Biochemist: The target is sulredoxin from Methanomassiliicoccales, with this sequence: MVKTVVCLTSEVLPGSMRSVEVIGRSVLVVNVEGTFYAIDGICSHGLADLSRGKLEGHILQCPRHEARFDVRNGKVLSGPVAIEGRAWDLRTYPVFVEKGCLTVDV

The starting minibinder is: MEMAEVEDKELGVKVRIYKSEDDNGEPYFSALYDDGKKISPVPFSAEVKTAEEVYELVKEYMSPKRLERFWKLLKEIYKSEEMKKLLQ

This is the structural model for those sequences.
Amino acid sequence: MVKTVVCLTSEVLPGSMRSVEVIGRSVLVVNVEGTFYAIDGICSHGLADLSRGKLEGHILQCPRHEARFDVRNGKVLSGPVAIEGRAWDLRTYPVFVEKGCLTVDV
Amino acid sequence: MEMAEVEDKELGVKVRIYKSEDDNGEPYFSALYDDGKKISPVPFSAEVKTAEEVYELVKEYMSPKRLERFWKLLKEIYKSEEMKKLLQ
Repeated sequence: MVKTVVCLTSEVLPGSMRSVEVIGRSVLVVNVEGTFYAIDGICSHGLADLSRGKLEGHILQCPRHEARFDVRNGKVLSGPVAIEGRAWDLRTYPVFVEKGCLTVDV
Repeated sequence: MEMAEVEDKELGVKVRIYKSEDDNGEPYFSALYDDGKKISPVPFSAEVKTAEEVYELVKEYMSPKRLERFWKLLKEIYKSEEMKKLLQ
């Protein structure tokens, strides 16, 4: 496990997300109405960059084949559209707020 | 939180180093490179004192272009008075 400061909390506004790479691992940090979550940054179905997806509330849609995930727990809500295969739940990572800084345990 | 930062405003990139404390009260640091799209943090202990040592921690995880830009700003931040204060 690697615990590291990734940015200031003010640098990830509500409804937005930031891509983070910790020692070769892609992580996505998401702000849902003031609560921060960290999940795998790569879609489990097709290796798409989830930071390029669409975030509506706590629901993140993969930009490539539209698999949908609940960012609060990584759960797949619906699978990809019109292609073979399936998506799996994303890994989540502990997130901490300390003195205005966002720390992730990867 | 105590930190040091240098920015290349023309390229829109920055390096920031944060100083925090671990569970034993010992200082630990996080260097990050932010190009506006992706943040690349690397944590290190107080035993790591030089820009070269931080570079060695990440050189295999960054593309050559990203690493070159990180290295330039990393050398600059380690010369700053802010960084000298963080290392005390």

Structural biologist: The structures and outcomes here are all computed predictions, and none comes from a measurement.

Biochemist: The first step combines M1F and P43H in the binder. How does that affect the favourability of binding?

Structural biologist: It is predicted to fall sharply. The binder's M1, in a loop, rests against target V5 and C101, while its P43, in strand 4, lies against target V2 and T4. With both replaced by aromatic residues, the binder can no longer be placed reliably on the target. Either ring might fit poorly, but this step cannot separate them. The starting sequence remains the working design.

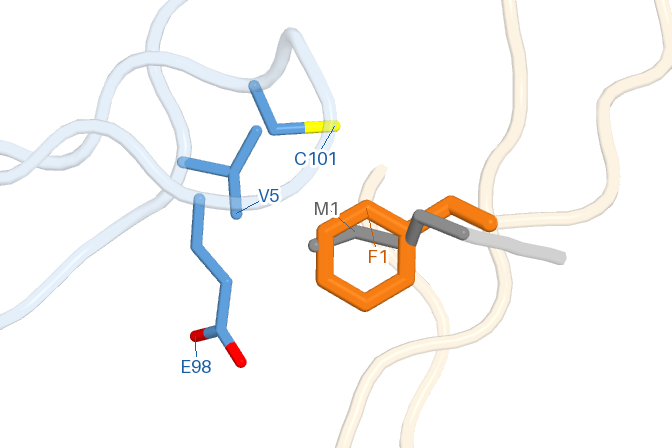
M1F is shown near target V5, E98 and C101, with the old side chain gray, the new one orange and target residues blue. Here and below, any dashes link polar atoms that lie close in one sampled model; the discussion ignores those that don't recur across predictions.

Biochemist: Would the L57Y variant bind better or worse than the working design?

Structural biologist: Far worse, by prediction, so leucine stays. Position 57 is in the binder's helix 1, and neither residue there keeps contact with the target. Elsewhere, binder S30 stops packing against target V5. The larger tyrosine may disturb the binder's own fold, though the contacts do not explain so large a drop.

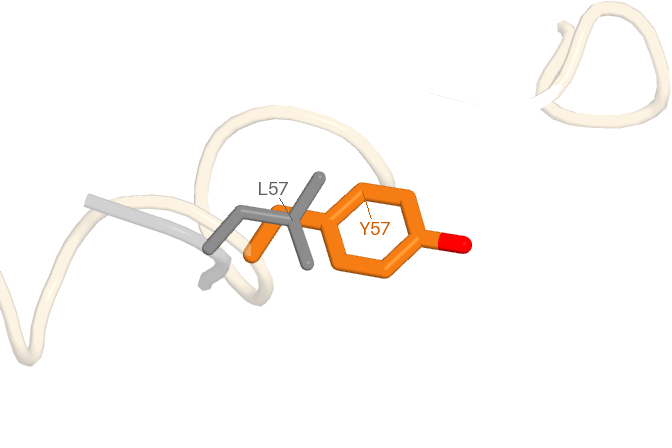
L57Y is shown with no target residue close enough to draw.

Biochemist: Is it correct to say that I39H with M62L outperforms the working design?

Structural biologist: No, it is predicted to do much worse, and both are dropped. Binder I39, in strand 4, packs against target C7 and R18, and its backbone hydrogen-bonds to that of target S19 and E21. Binder M62, in a loop, has no lasting target contact. The variant has no dependable bound arrangement. A polar histidine could unsettle the strand pairing, but M62L may contribute too.

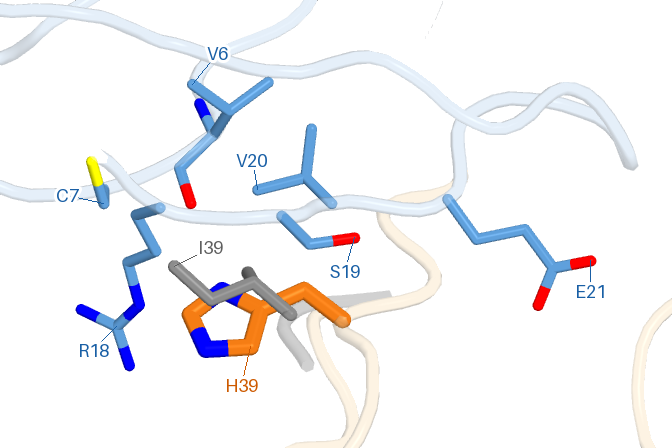
I39H is shown with target V6, C7 and R18 through E21.

Biochemist: What does S40I do to the favourability of binding?

Structural biologist: It rises greatly in the prediction, and S40I enters the working design. Both serine and isoleucine at this strand 4 position only graze target E21. Binder K38 gains a hydrogen bond and packing with target S19 but loses its salt bridge to target E21, and binder S30 loses its contacts with target V5. Those exchanges do not clearly explain the gain. Isoleucine is branched at its beta carbon and favours strands, so it may steady the segment that pairs with the target.

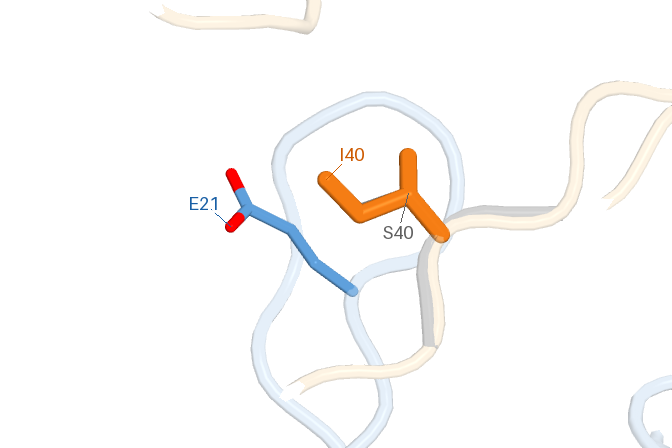
S40I is shown beside target E21.

Biochemist: Would the S30H variant bind better or worse than that design?

Structural biologist: Much worse, as modelled, so serine stays. Binder S30, in strand 3, hydrogen-bonds to target T4. Histidine trades that bond for packing against target T4 and V5, while binder M1, R16 and Y18 lose their packing with target V5, L8 and C101, respectively. This suggests that the ring is too large and pushes the surfaces out of alignment.

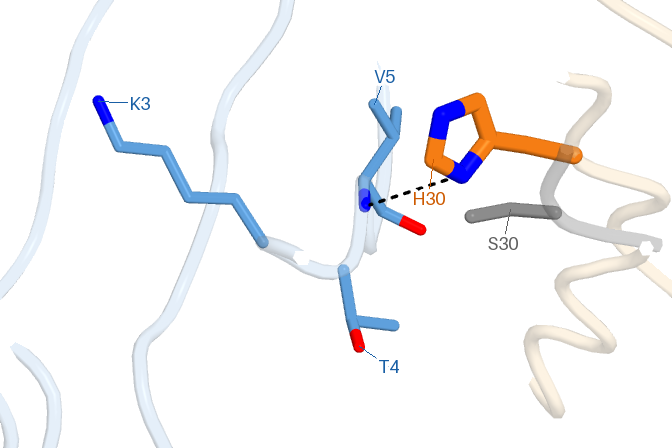
S30H is shown with target K3, T4 and V5.

Biochemist: Does Y61L outperform the working design?

Structural biologist: No, its predicted binding is weaker, and tyrosine is retained. This binder loop position leans on target I23 with either side chain, so the contacts alone give no explanation. The broad aromatic ring may cover the isoleucine better than leucine can.

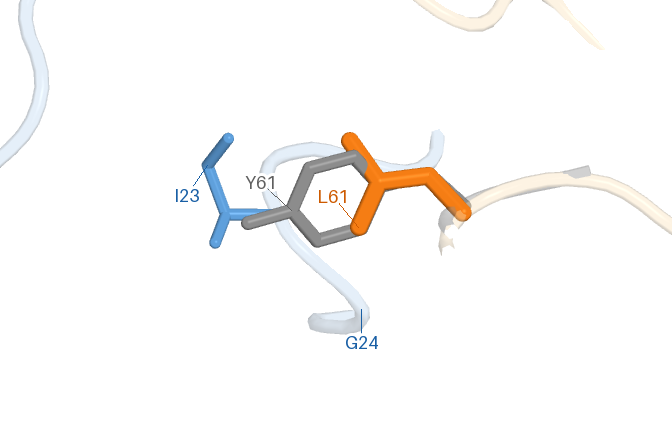
Y61L is shown near target I23 and G24.

Biochemist: How is binding affected by L32V?

Structural biologist: It is computed to become more favourable, so L32V is carried forward with S40I. Binder L32, in strand 3, packs against target V6, whereas valine only brushes target V5 and V6. However, binder S30 regains its packing and its hydrogen bond to the backbone at target V5, and binder I39 now reaches target V6. A shorter side chain that suits a strand probably lets its neighbours settle closer.

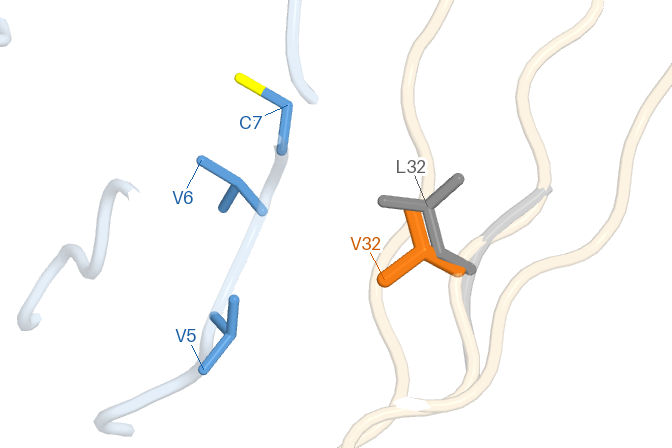
L32V is shown with target V5, V6 and C7.

Biochemist: Would the V42Y variant bind the target better or worse than the working design?

Structural biologist: Far worse, the prediction says, and it is not kept. Binder V42, in strand 4, touches target I23 in the starting design but has no consistent contact in the working design, and tyrosine makes none either. Binder S30 loses its hydrogen bonds to target T4 and V5, binder Y18 leaves target C7, and binder D34 approaches the similarly negative target E11. Accommodating the big ring may shift the whole sheet.

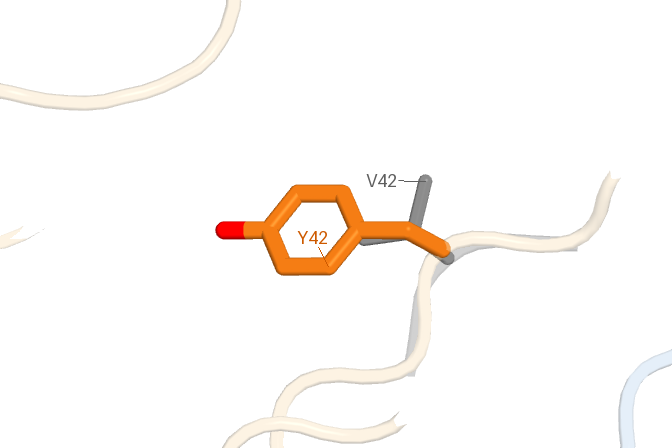
V42Y is shown with no target residue near enough to draw.

Biochemist: Is it fair to say that Y18W beats the working design?

Structural biologist: No, it is expected to bind much more weakly, so tyrosine stays. Binder Y18, in strand 2, lies across target V5, C7 and C101, and tryptophan loses C7. Binder R16 also leaves target L8, and binder S30 loses its hydrogen bonds. New links form from binder K38 to target S26 and from binder R66 to target E21, apparently without compensating. The wider ring seems to fit this patch poorly.

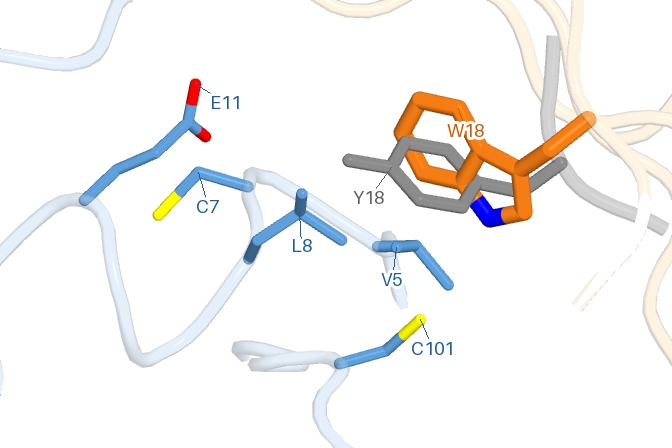
Y18W is shown with target V5, C7, L8, E11 and C101.

Biochemist: What happens to the favourability of binding with M1W?

Structural biologist: It goes down in the prediction, and methionine remains. Tryptophan preserves the loop's contacts with target V5 and C101, adds packing against target E98 and K99, and hydrogen-bonds to the backbone of that glutamate. These contacts do not account for the decline, and they show that touching more of the target need not improve a design.

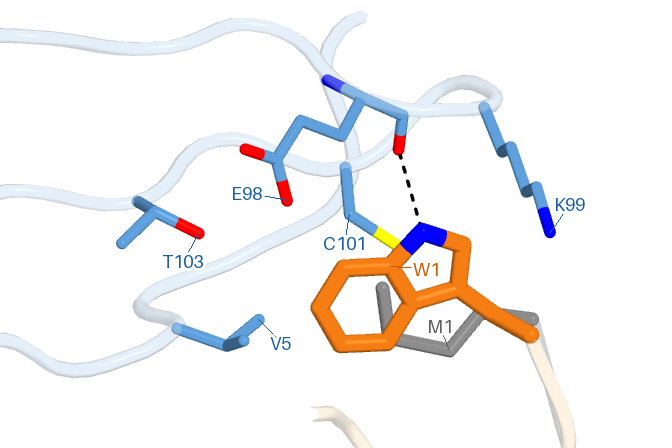
M1W is shown with target V5, E98, K99, C101 and T103.

Biochemist: Would the variant with I40Y and Y61S bind better or worse than the working design?

Structural biologist: Much worse, as computed, so neither is adopted. Binder Y40 packs against target E21, which isoleucine only skims, but the little serine at 61 gives up target I23. Hydrogen bonds from binder S30 to target T4 and from binder K38 to target S19 disappear, as does the packing of binder I39 with target V6. Losing the ring at 61 plausibly hurts, as with Y61L, although its share cannot be separated from that of I40Y.

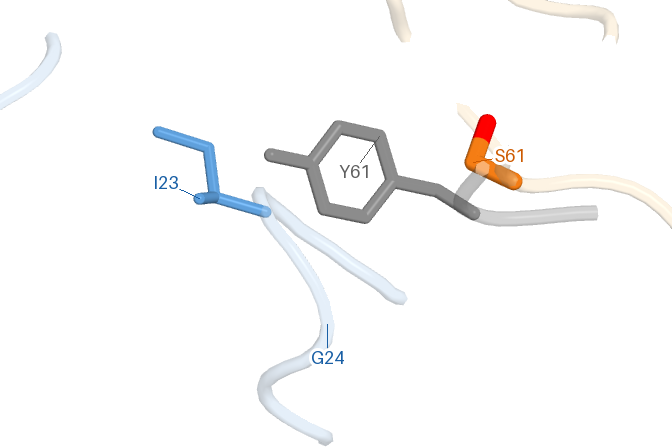
Y61S is shown near target I23 and G24.

Biochemist: Is it correct that P43Q outperforms the working design?

Structural biologist: No, it falls far short in predicted binding, and proline stays. Glutamine keeps the packing with target T4 and hydrogen-bonds to the backbone of target K3, but loses target V2. Binder S30 again loses its hydrogen bonds, and binder Y18 parts from target C7. Proline's compact, rigid ring may hold this part of strand 4 in a shape that suits the neighbouring contacts.

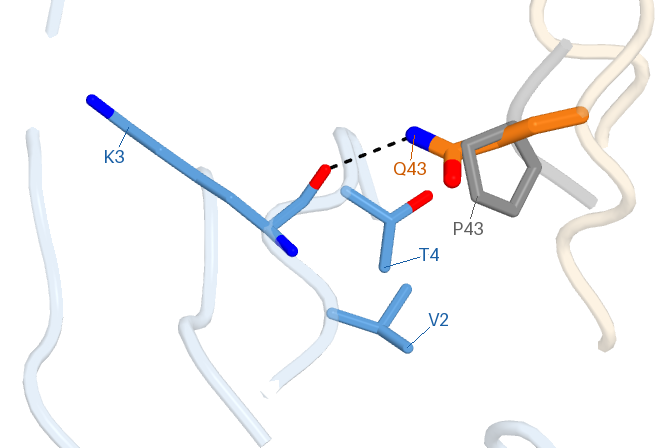
P43Q is shown with target V2, K3 and T4.

Biochemist: How do Y18E and K38H together affect binding?

Structural biologist: Its predicted favourability drops steeply, and both are set aside. In the working design, binder Y18 covers target V5, C7 and C101, while the binder's loop residue K38 hydrogen-bonds to target S19 and lies along S19, V20 and E21. No trustworthy placement emerges for the variant. Glutamate would bring charge to a nonpolar patch, and histidine lacks lysine's flexible reach, so either could be responsible.

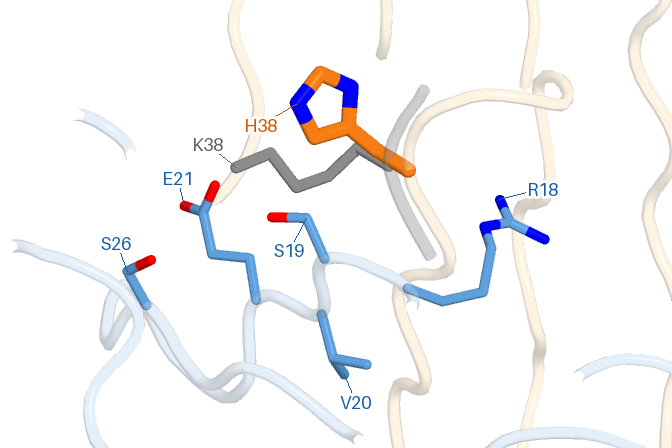
K38H is shown near target R18 through E21 and S26, with the variant laid onto the earlier design's pose.

Biochemist: Would the S30L variant bind better or worse than the working design?

Structural biologist: Far worse in the model, so serine is retained. Leucine still touches target V5, but has no hydroxyl to bond with target T4 or the V5 backbone. Binder Y18 loses target C7, and binder P43 comes away from target V2 and T4. Together with S30H, this suggests a tight site that needs a small polar residue.

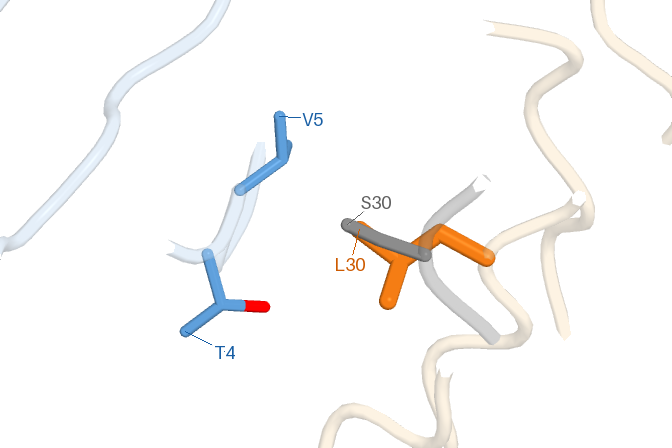
S30L is shown with target T4 and V5.

Biochemist: Does K14F do better than the working design?

Structural biologist: No, it is predicted to bind far less well, and lysine stays. Binder K14, in strand 2, forms a salt bridge with target E11, whereas the uncharged phenylalanine finds no stable partner. Binder R16 and K38 lose packing with target L8 and S19, respectively, and binder S30 loses its bond to target T4. A salt bridge appears between binder R66 and target E21, but it seems a poor substitute for the original charge pairing.

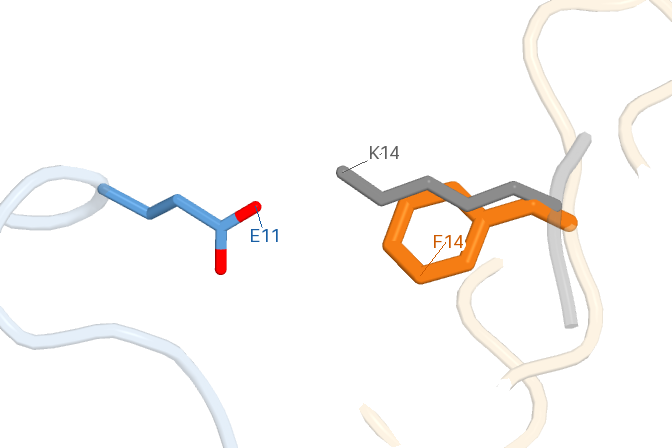
K14F is shown beside target E11.

Biochemist: How does the favourability of binding respond to S20A with V42H?

Structural biologist: It is predicted to go up, and both join the working design. In binder strand 2, S20 has only a glancing contact with target E98, and alanine an equally faint one with target V5. Histidine at 42 settles against target I23, which valine no longer holds. Binder Y28 gains a hydrogen bond to the backbone of target V5, although binder D34 moves near the like charge of target E11. Histidine may fit where the larger tyrosine does not, but neither mutation appears alone, so the credit belongs to the pair.

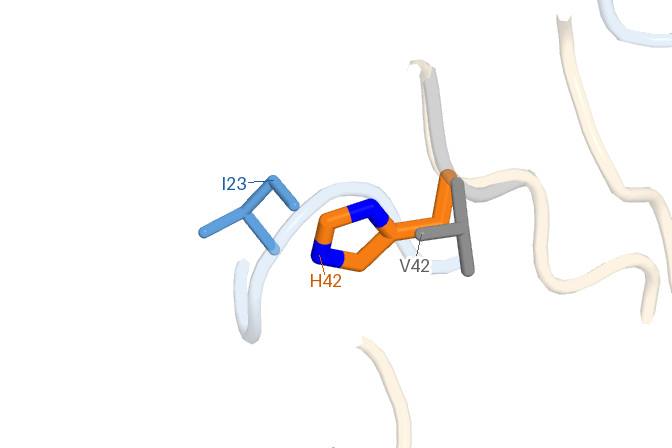
V42H is shown beside target I23.

Biochemist: Which design comes out best overall?

Structural biologist: The one carrying S20A, L32V, S40I and V42H. It is predicted to bind far better than the start, with a confidently modelled interface. Its sequence is: MEMAEVEDKELGVKVRIYKAEDDNGEPYFSAVYDDGKKIIPHPFSAEVKTAEEVYELVKEYMSPKRLERFWKLLKEIYKSEEMKKLLQ

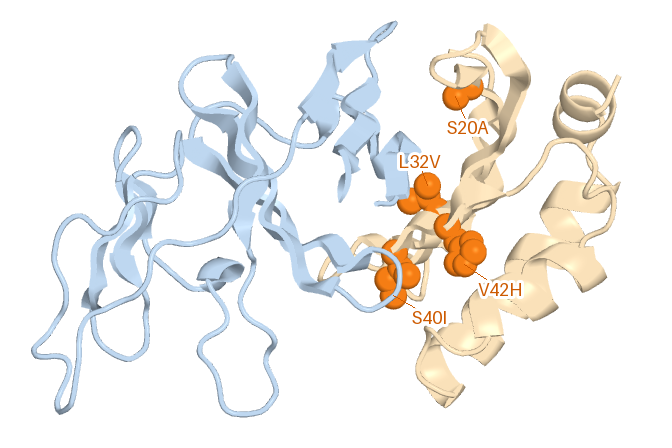
The whole final complex is shown with the target pale blue, the binder pale orange and the side chains that differ from the start as orange spheres.

Biochemist: What does this target want from a binder?

Structural biologist: The predictions favour a binder strand that pairs, through I39, with the backbone of target S19 and E21. Nonpolar packing surrounds that pairing: binder P41 meets target T4, V6, V20 and V22, and a compact proline at 43 meets target V2 and T4. Binder M1 and Y18 cover the patch around target V5 and C101, while the rings of binder Y61 and H42 cover target I23, the histidine being supported only in company with binder A20. Beta-branched residues are preferred at binder positions 32 and 40, though they hardly touch the target.

Among polar contacts, the predictions favour a small serine at binder position 30 for target T4 and the V5 backbone, and positive charge facing target E11, supplied by binder K14 and R16. The best design also keeps binder D34 paired with target R18 and binder K38 bonded to target S19. The changes to avoid, by prediction, are bulk at binder position 30, tryptophan at 1 or 18, tyrosine at 42 or 57, and removal of the charge at 14, the proline at 43 or the aromatic ring at 61.